The target was an Immunity protein 30 domain-containing protein from Clostridium: MQNNVDKLFIRLAKLFRTIEESGLTNVKLIEEKDIIDEFYNKSVSMVLRGKIPEHIDLILSFELTRAIRDNFDDEVIQCLILVKKLIEPIRNLKYDNIIEFAKVWASTEVYHEINDEILQKYVQRDFERGD

The starting design was a 68-residue minibinder: NKKELTPEEFKALKRKVIVKLMEDGSPEDPEKGIKTGRDFIKELKKYKDPEIKELIAFAEDFIRRLEN

The predicted pose of the binder on its target:
């Protein structure tokens, strides 16, 4: 069983993989079912349109503040914060930020899936070159 | 003077703790998140509510994950 935080980490890791391997032009928005999906799509859309990081952060901060005021569940708020914190590292191809945040905030099972499978290629590549 | 919270006050406090820990709990500066967690634990210990014990445990686990 995966909660929304775990599902989001999987999605963000796959977003990184798409950008790194195929470029931004191959990134697709998801079908929206809830506010997490909407916030994800808004964030990704701003990256695709080339908005500067300060504008993205400001817009996402307003939306997050509104979500906090509107009494969304703690898990939803956690997901919105994670999107806000990780969208720029993902744009800048910083896979290690995704892994390190998952280490703190995701289940152990999902952390290992991200580190050992979804992003394993980049972890191994950098280990071999960092020698 | 009394260290008891209404349900709405507890909910607001819990959210404040979660949000600030996530904001400060960054792999780039783990010491900041650890300090924030410790500061919250000290503040949270002023309350007697049973739910506060769970929030303290959450902050302690958060610190432990950052230290590793």
């Amino acid at each position: 069983m995966q909660n929304n935080v775990d599902k989001l980490f999987i999605r963000l890791a796959k977003l990184f993989r798409t950008i790194e391997e195929s470029g931004l032009t191959n990134v697709k928005l998801i079908e929206e079912k809830d506010i997490i999906d909407e916030f994800y799509n808004k964030s990704v859309s701003m990256v695709l349109r080339g908005k500067i990081p300060e504008h993205i952060d400001l817009i996402l901060s307003f939306e997050l503040t509104r979500a906090i005021r509107d009494n969304f569940d703690d898990e939803v708020i956690q997901c919105l914060i994670l999107v806000k914190k990780l969208i720029e590292p993902i744009r800048n191809l910083k896979y290690d930020n995704i892994i390190e945040f998952a280490k703190v905030w995701a289940s152990t099972e999902v952390y290992h899936e991200i580190n050992d499978e979804i992003l394993q290629k980049y972890v191994q590549r950098d280990f071999e070159r960092g020698d | 003077n009394k260290k008891e919270l209404t349900p709405e006050e507890f909910k607001a406090l819990k959210r404040k703790v979660i949000v600030k820990l996530m904001e400060d709990g960054s792999p780039e500066d783990p010491e900041k998140g650890i300090k924030t967690g410790r500061d919250f634990i000290k503040e949270l210990k002023k309350y007697k509510d049973p739910e506060i014990k769970e929030l303290i445990a959450f902050a302690e686990d958060f610190i432990r994950r950052l230290e590793n």

We begin with the site, a largely helical surface of the target. The binder's first helix lay along target Asp74, Gln78 and Ile81, the following loop reached Asn97, Glu100 and Phe101, and its third helix covered Val104 and Trp105. Nothing was measured in the lab: every structure and outcome came from computational prediction. Each variant was compared with the template, the best design up to that point.

## Variant 1: I18E

I18E lowered predicted affinity. Binder Ile18, in the first helix, had rested against target Asp74 and Gln78, and with glutamate no reliable binding arrangement emerged. A negative charge beside Asp74 was probably unwelcome.

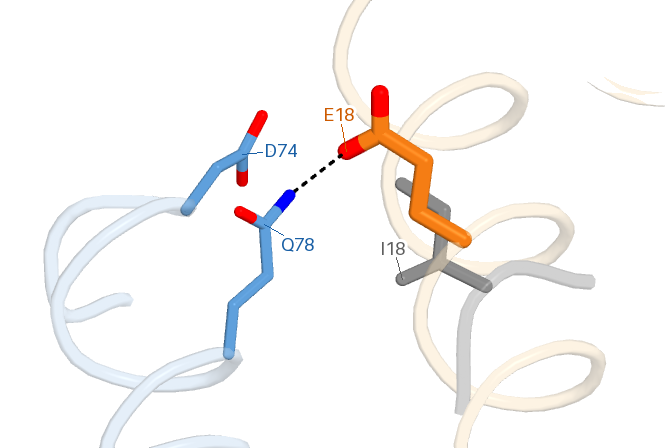
I18E beside target Asp74 and Gln78, with the old side chain gray, the new one orange and target residues blue. Throughout, dashed lines are the polar contacts of just the one model drawn; the text goes by what most predictions agree on, which may be fewer bonds.

## Variant 2: E28F

Predicted affinity rose with E28F. In the binder's loop, Glu28 had hydrogen-bonded to target Asn97, whereas phenylalanine lay against Asn97, Glu100 and Phe101. Covering more surface and removing a negative charge near Glu100 may have outweighed contacts lost elsewhere. This became the template.

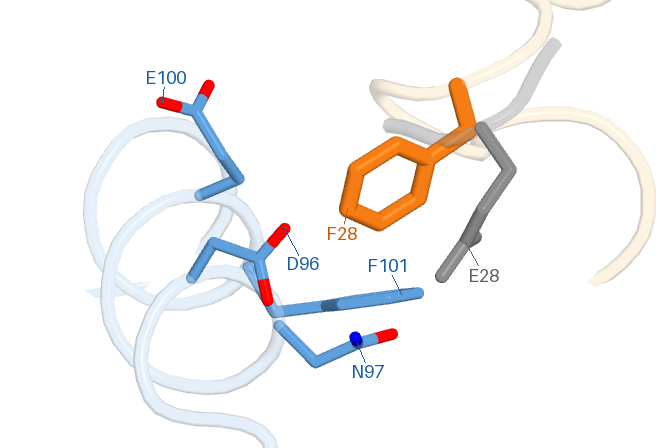
E28F with target Asp96, Asn97, Glu100 and Phe101.

## Variant 3: K14R

K14R also gave higher predicted affinity and was carried forward. Lysine and arginine at this first-helix position both formed a salt bridge with target Asp74, so the contacts did not explain the gain, although arginine's flat guanidinium group generally pairs well with carboxylates.

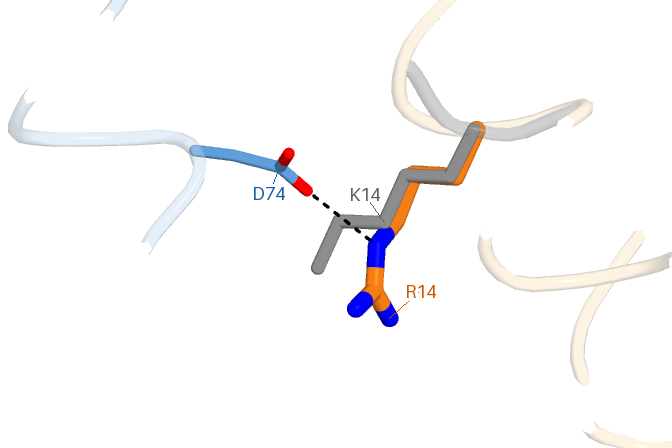
K14R beside target Asp74.

## Variant 4: F58N

F58N left predicted affinity essentially unchanged, and the template stood. Binder Phe58, in the third helix, only grazed target Gln78, and asparagine made no consistent contact. The ring apparently contributed little to this interface.

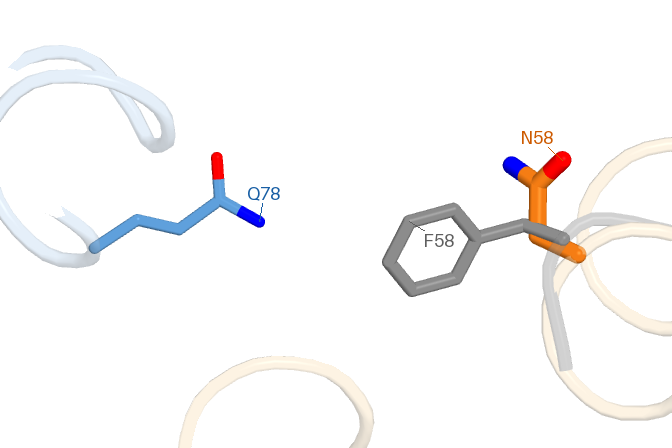
F58N near target Gln78.

## Variant 5: P27F

With P27F, predicted affinity fell. The binder's loop proline had sat against target Glu100 and Phe101. Phenylalanine kept Glu100 but traded Phe101 for Lys103 and Val104, and binder Met22 lost its backbone hydrogen bond to target Lys85. Proline's compact, rigid ring may have positioned the loop better.

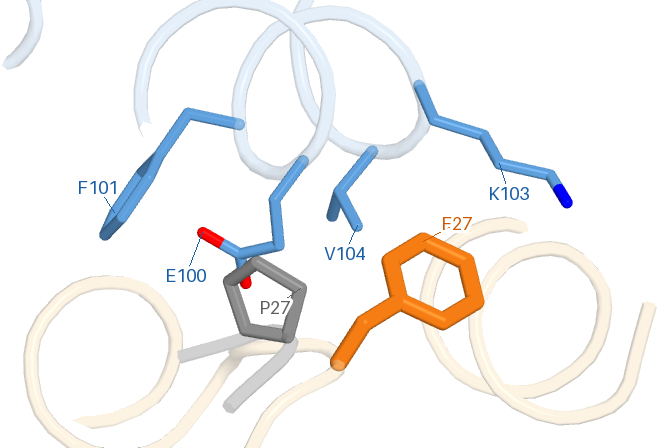
P27F with target Glu100, Phe101, Lys103 and Val104.

## Variant 6: R15L

R15L made predicted affinity much lower. From the first helix, binder Arg15 had formed a salt bridge with target Asp74, hydrogen-bonded to the backbone of Ile68 and Phe72, and touched Ile77. Leucine retained only nonpolar contact with Ile68, so the missing polar bonds were the likely cost.

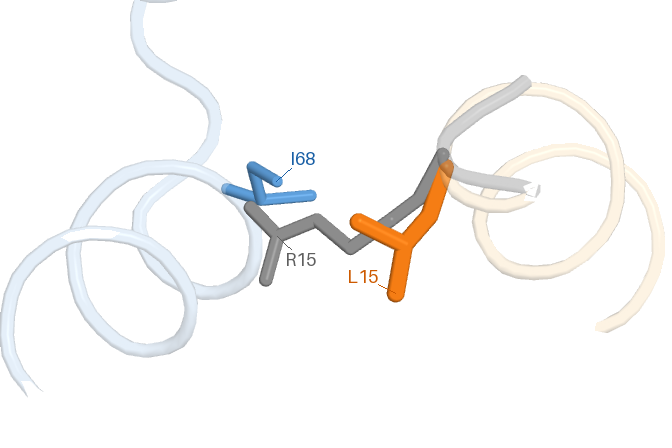
R15L near target Ile68, with the old binder laid onto the new pose.

## Variant 7: M22A

M22A raised predicted affinity and entered the template. Binder Met22, in the first helix, had contacted target Gln78, Ile81, Leu82 and Trp105, while alanine reached only Ile81 and Trp105. Elsewhere, binder Arg14 gained a salt bridge to target Glu75, and binder Gly25 a backbone hydrogen bond to target Lys85. The smaller side chain perhaps let the helix settle more comfortably.

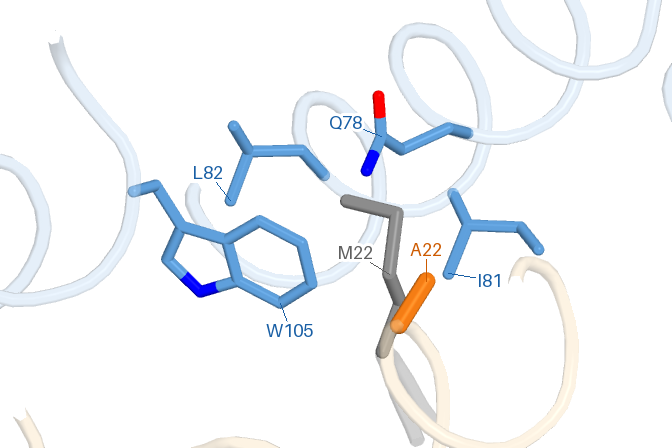
M22A with target Gln78, Ile81, Leu82 and Trp105.

## Variant 8: V19L

Predicted affinity dropped sharply with V19L. Binder Val19 had rested on target Ile81, but leucine met Ile68 and Ile77 instead. The new bonds to Glu75 and Lys85 disappeared, as did binder Ile18's contact with target Gln78. Even this modest enlargement seemed to disturb the first helix's fit.

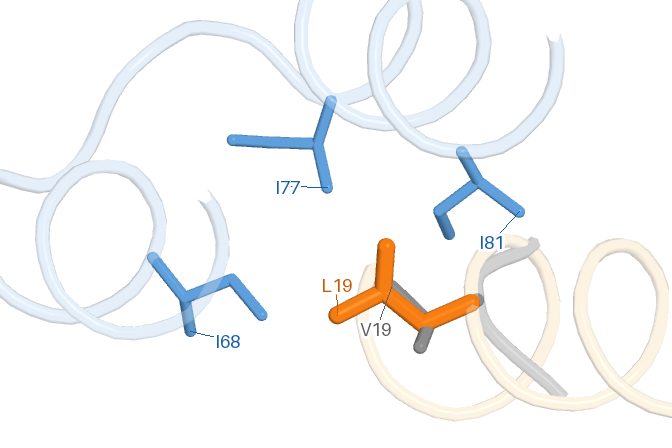
V19L among target Ile68, Ile77 and Ile81.

## Variant 9: R15D

R15D gave far lower predicted affinity. Binder Arg15 had bonded to target Asp74 and the Phe72 backbone, while the aspartate variant could not be placed dependably. Aspartate could replace neither bond and probably repelled Asp74.

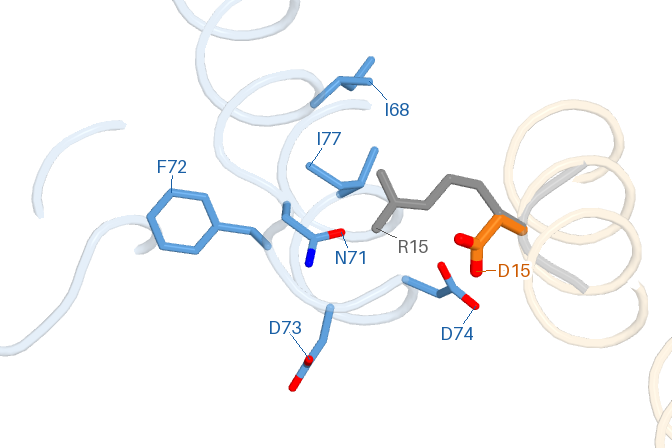
R15D laid onto the earlier design's pose, near target Ile68, Phe72 and Asp74.

## Variant 10: A22K

A22K brought a large fall in predicted affinity. Lysine kept alanine's contacts with target Ile81 and Trp105 and added hydrogen bonds to Gln78 and Lys85. However, the bonds from binder Arg14, Gly25 and Asn68 to target Glu75, Lys85 and Lys103, respectively, were lost. As with methionine, a long side chain here appeared to gain local contacts at its neighbors' expense.

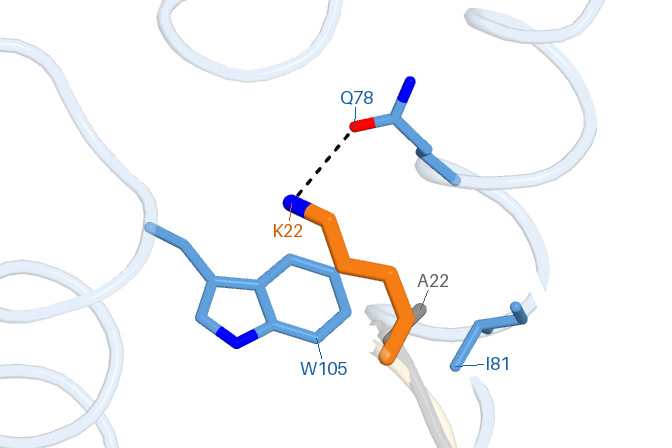
A22K with target Gln78, Ile81 and Trp105.

## Variant 11: R65P

Predicted affinity was much lower for R65P. In the third helix, binder Arg65 had lain against target Val104 and hydrogen-bonded to the Ala106 backbone. With proline, the binding geometry became uncertain. Proline could not donate that bond and may also have distorted the helix.

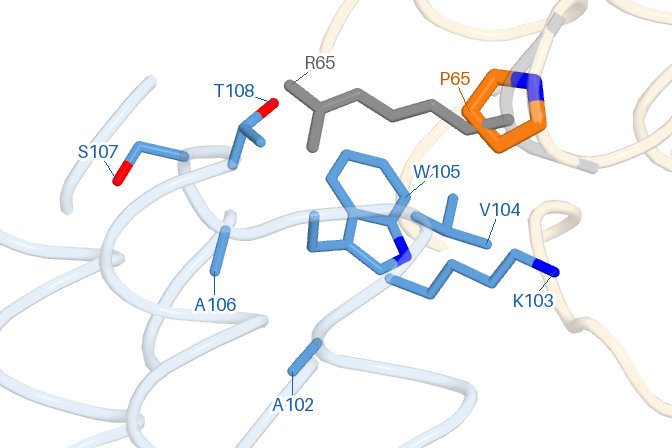
R65P near target Lys103, Val104, Trp105 and Ala106.

## Variant 12: G25D

G25D cut predicted affinity steeply. Gly25, in the binder's loop, had hydrogen-bonded through its backbone to target Lys85. Although aspartate might have paired with that lysine, no convincing complex emerged. The loop may have needed glycine's small size or unusual backbone angles.

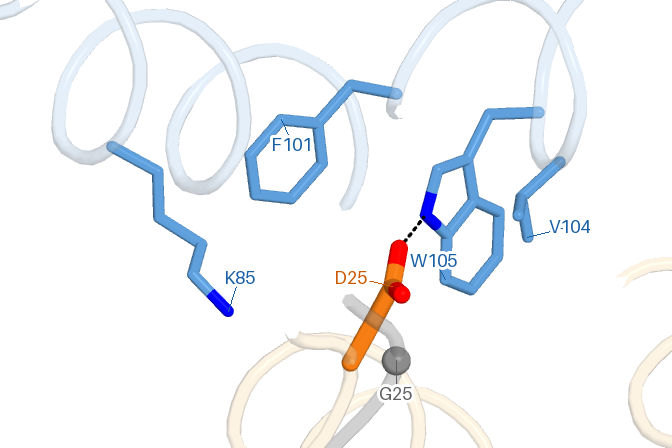
G25D with target Lys85, Phe101, Val104 and Trp105.

## Variant 13: L66Q

L66Q resulted in far lower predicted affinity. Binder Leu66, in the third helix, had leaned on target Val104, and glutamine left the binder's placement unresolved. A polar amide was presumably a poor partner for valine's methyl groups.

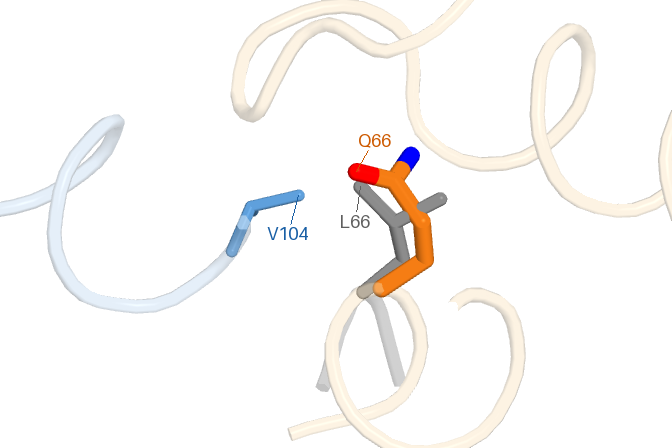
L66Q beside target Val104.

## Variant 14: R15K

Under R15K, predicted affinity fell heavily. Despite keeping the charge, binder Lys15 lacked arginine's bonds to target Asp74 and Phe72, bonding instead to Asn71 and the Ile68 backbone. Binder Arg14 also lost target Glu75, and binder Pro27 and Phe62 lost target Val104. This suggested that arginine's reach and hydrogen-bonding geometry mattered beyond its charge.

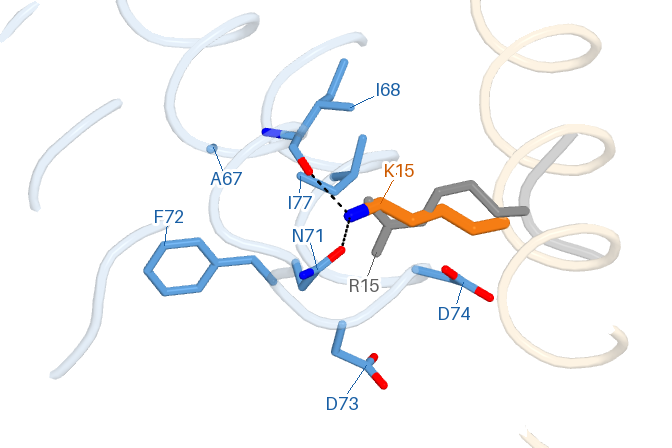
R15K with target Ile68, Asn71, Phe72 and Asp74.

## Variant 15: I18L

Predicted affinity stayed about level with I18L, which was not adopted. Leucine preserved isoleucine's contacts with target Asp74 and Gln78 and added a backbone hydrogen bond to Gln78, while binder Gly25 switched from target Lys85 to Trp105. Either hydrophobic isomer seemed to serve.

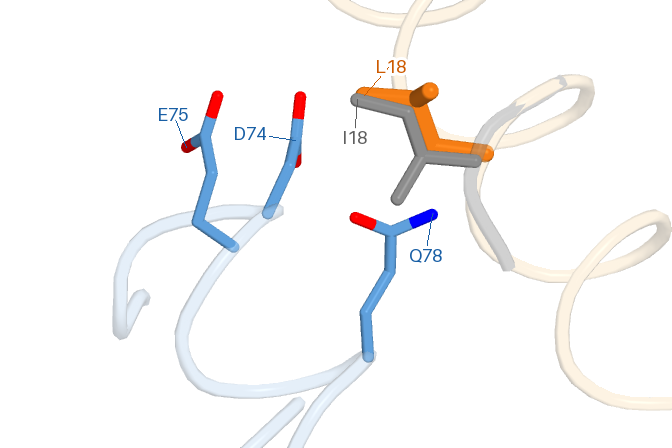
I18L with target Asp74, Glu75 and Gln78.

## Variant 16: R15L

R15L, now on the newer template, again lowered predicted affinity. The binder shifted, and leucine lay against target Thr65, Ile68 and Arg69 in place of arginine's bonds to Phe72 and Asp74. Binder Ile18 moved from target Asp74 and Gln78 to Ile68, suggesting that Arg15 had helped hold the helix in position.

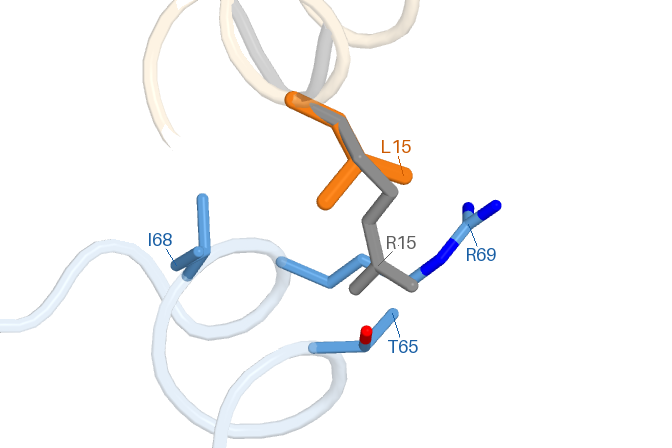
R15L near target Thr65, Ile68 and Arg69, with the old binder laid onto the new pose.

## Variant 17: R65I

R65I sent predicted affinity far lower. Binder Arg65 had touched target Val104 and bonded to the Ala106 backbone, but isoleucine yielded no trustworthy arrangement. Since isoleucine fits a helix more readily than proline does, their shared inability to make that hydrogen bond was a plausible common cause.

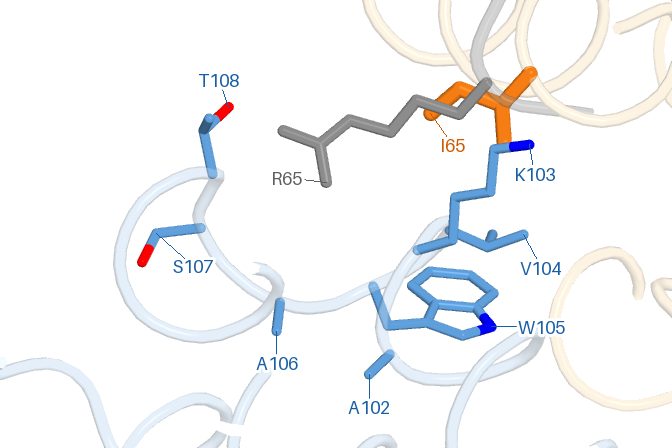
R65I near target Lys103, Val104, Trp105 and Ala106.

## Variant 18: F62I

F62I produced higher predicted affinity and was kept. Binder Phe62, in the third helix, had contacted target Val104 and Trp105, while isoleucine touched only Trp105. Binder Ala22 lost that tryptophan, Gly25 moved its backbone hydrogen bond from Lys85 to Trp105, and Ser26 gained contact with target Phe101. Less bulk may have let the loop fit better.

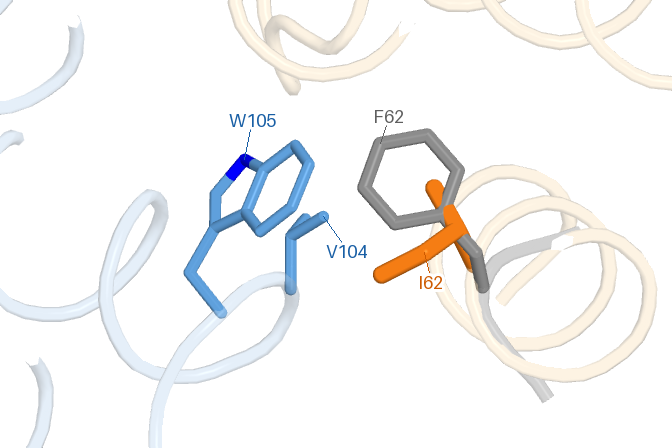
F62I with target Val104 and Trp105.

## The resulting design

The best design overall carried E28F+K14R+M22A+F62I, with a confidently modelled interface and far higher predicted affinity than the start.

Its sequence was: NKKELTPEEFKALRRKVIVKLAEDGSPFDPEKGIKTGRDFIKELKKYKDPEIKELIAFAEDIIRRLEN

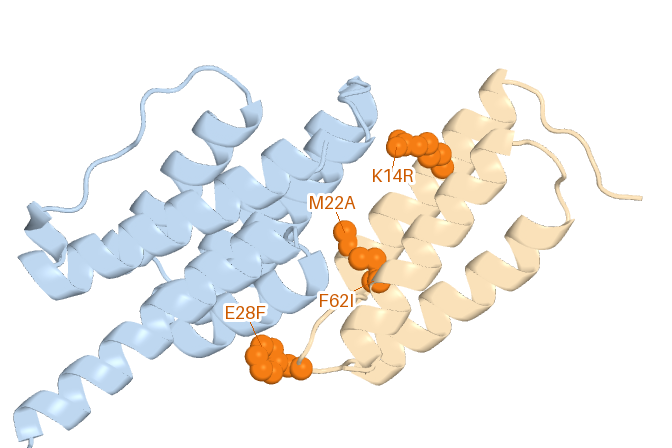
The final complex, with the target pale blue, the binder pale orange and side chains differing from the start as orange spheres.

So what did this target want from a binder? At target Asp74 and Glu75, the predictions favored arginines at binder positions 14 and 15. Arg15 also bonded to the target backbone, and leucine, aspartate and even lysine were poor replacements. Farther along the first helix, they favored isoleucine or leucine at 18, valine at 19 and alanine at 22, the last two facing target Ile81.

In the binder's loop, the preference was for Gly25, Pro27 and an aromatic ring at 28 against target Phe101. Around target Val104 and Trp105, it was for isoleucine at binder position 62, leucine at 66 and arginine at 65 to reach the target backbone. Position 58 appeared to matter little.

The predictions disfavored acidic residues near target Asp74, extra bulk at binder positions 19, 22, 25 and 27, a polar side chain at 66, and giving up Arg15 or Arg65. At positions 22 and 62, a smaller side chain with fewer contacts of its own gave the higher predicted affinity.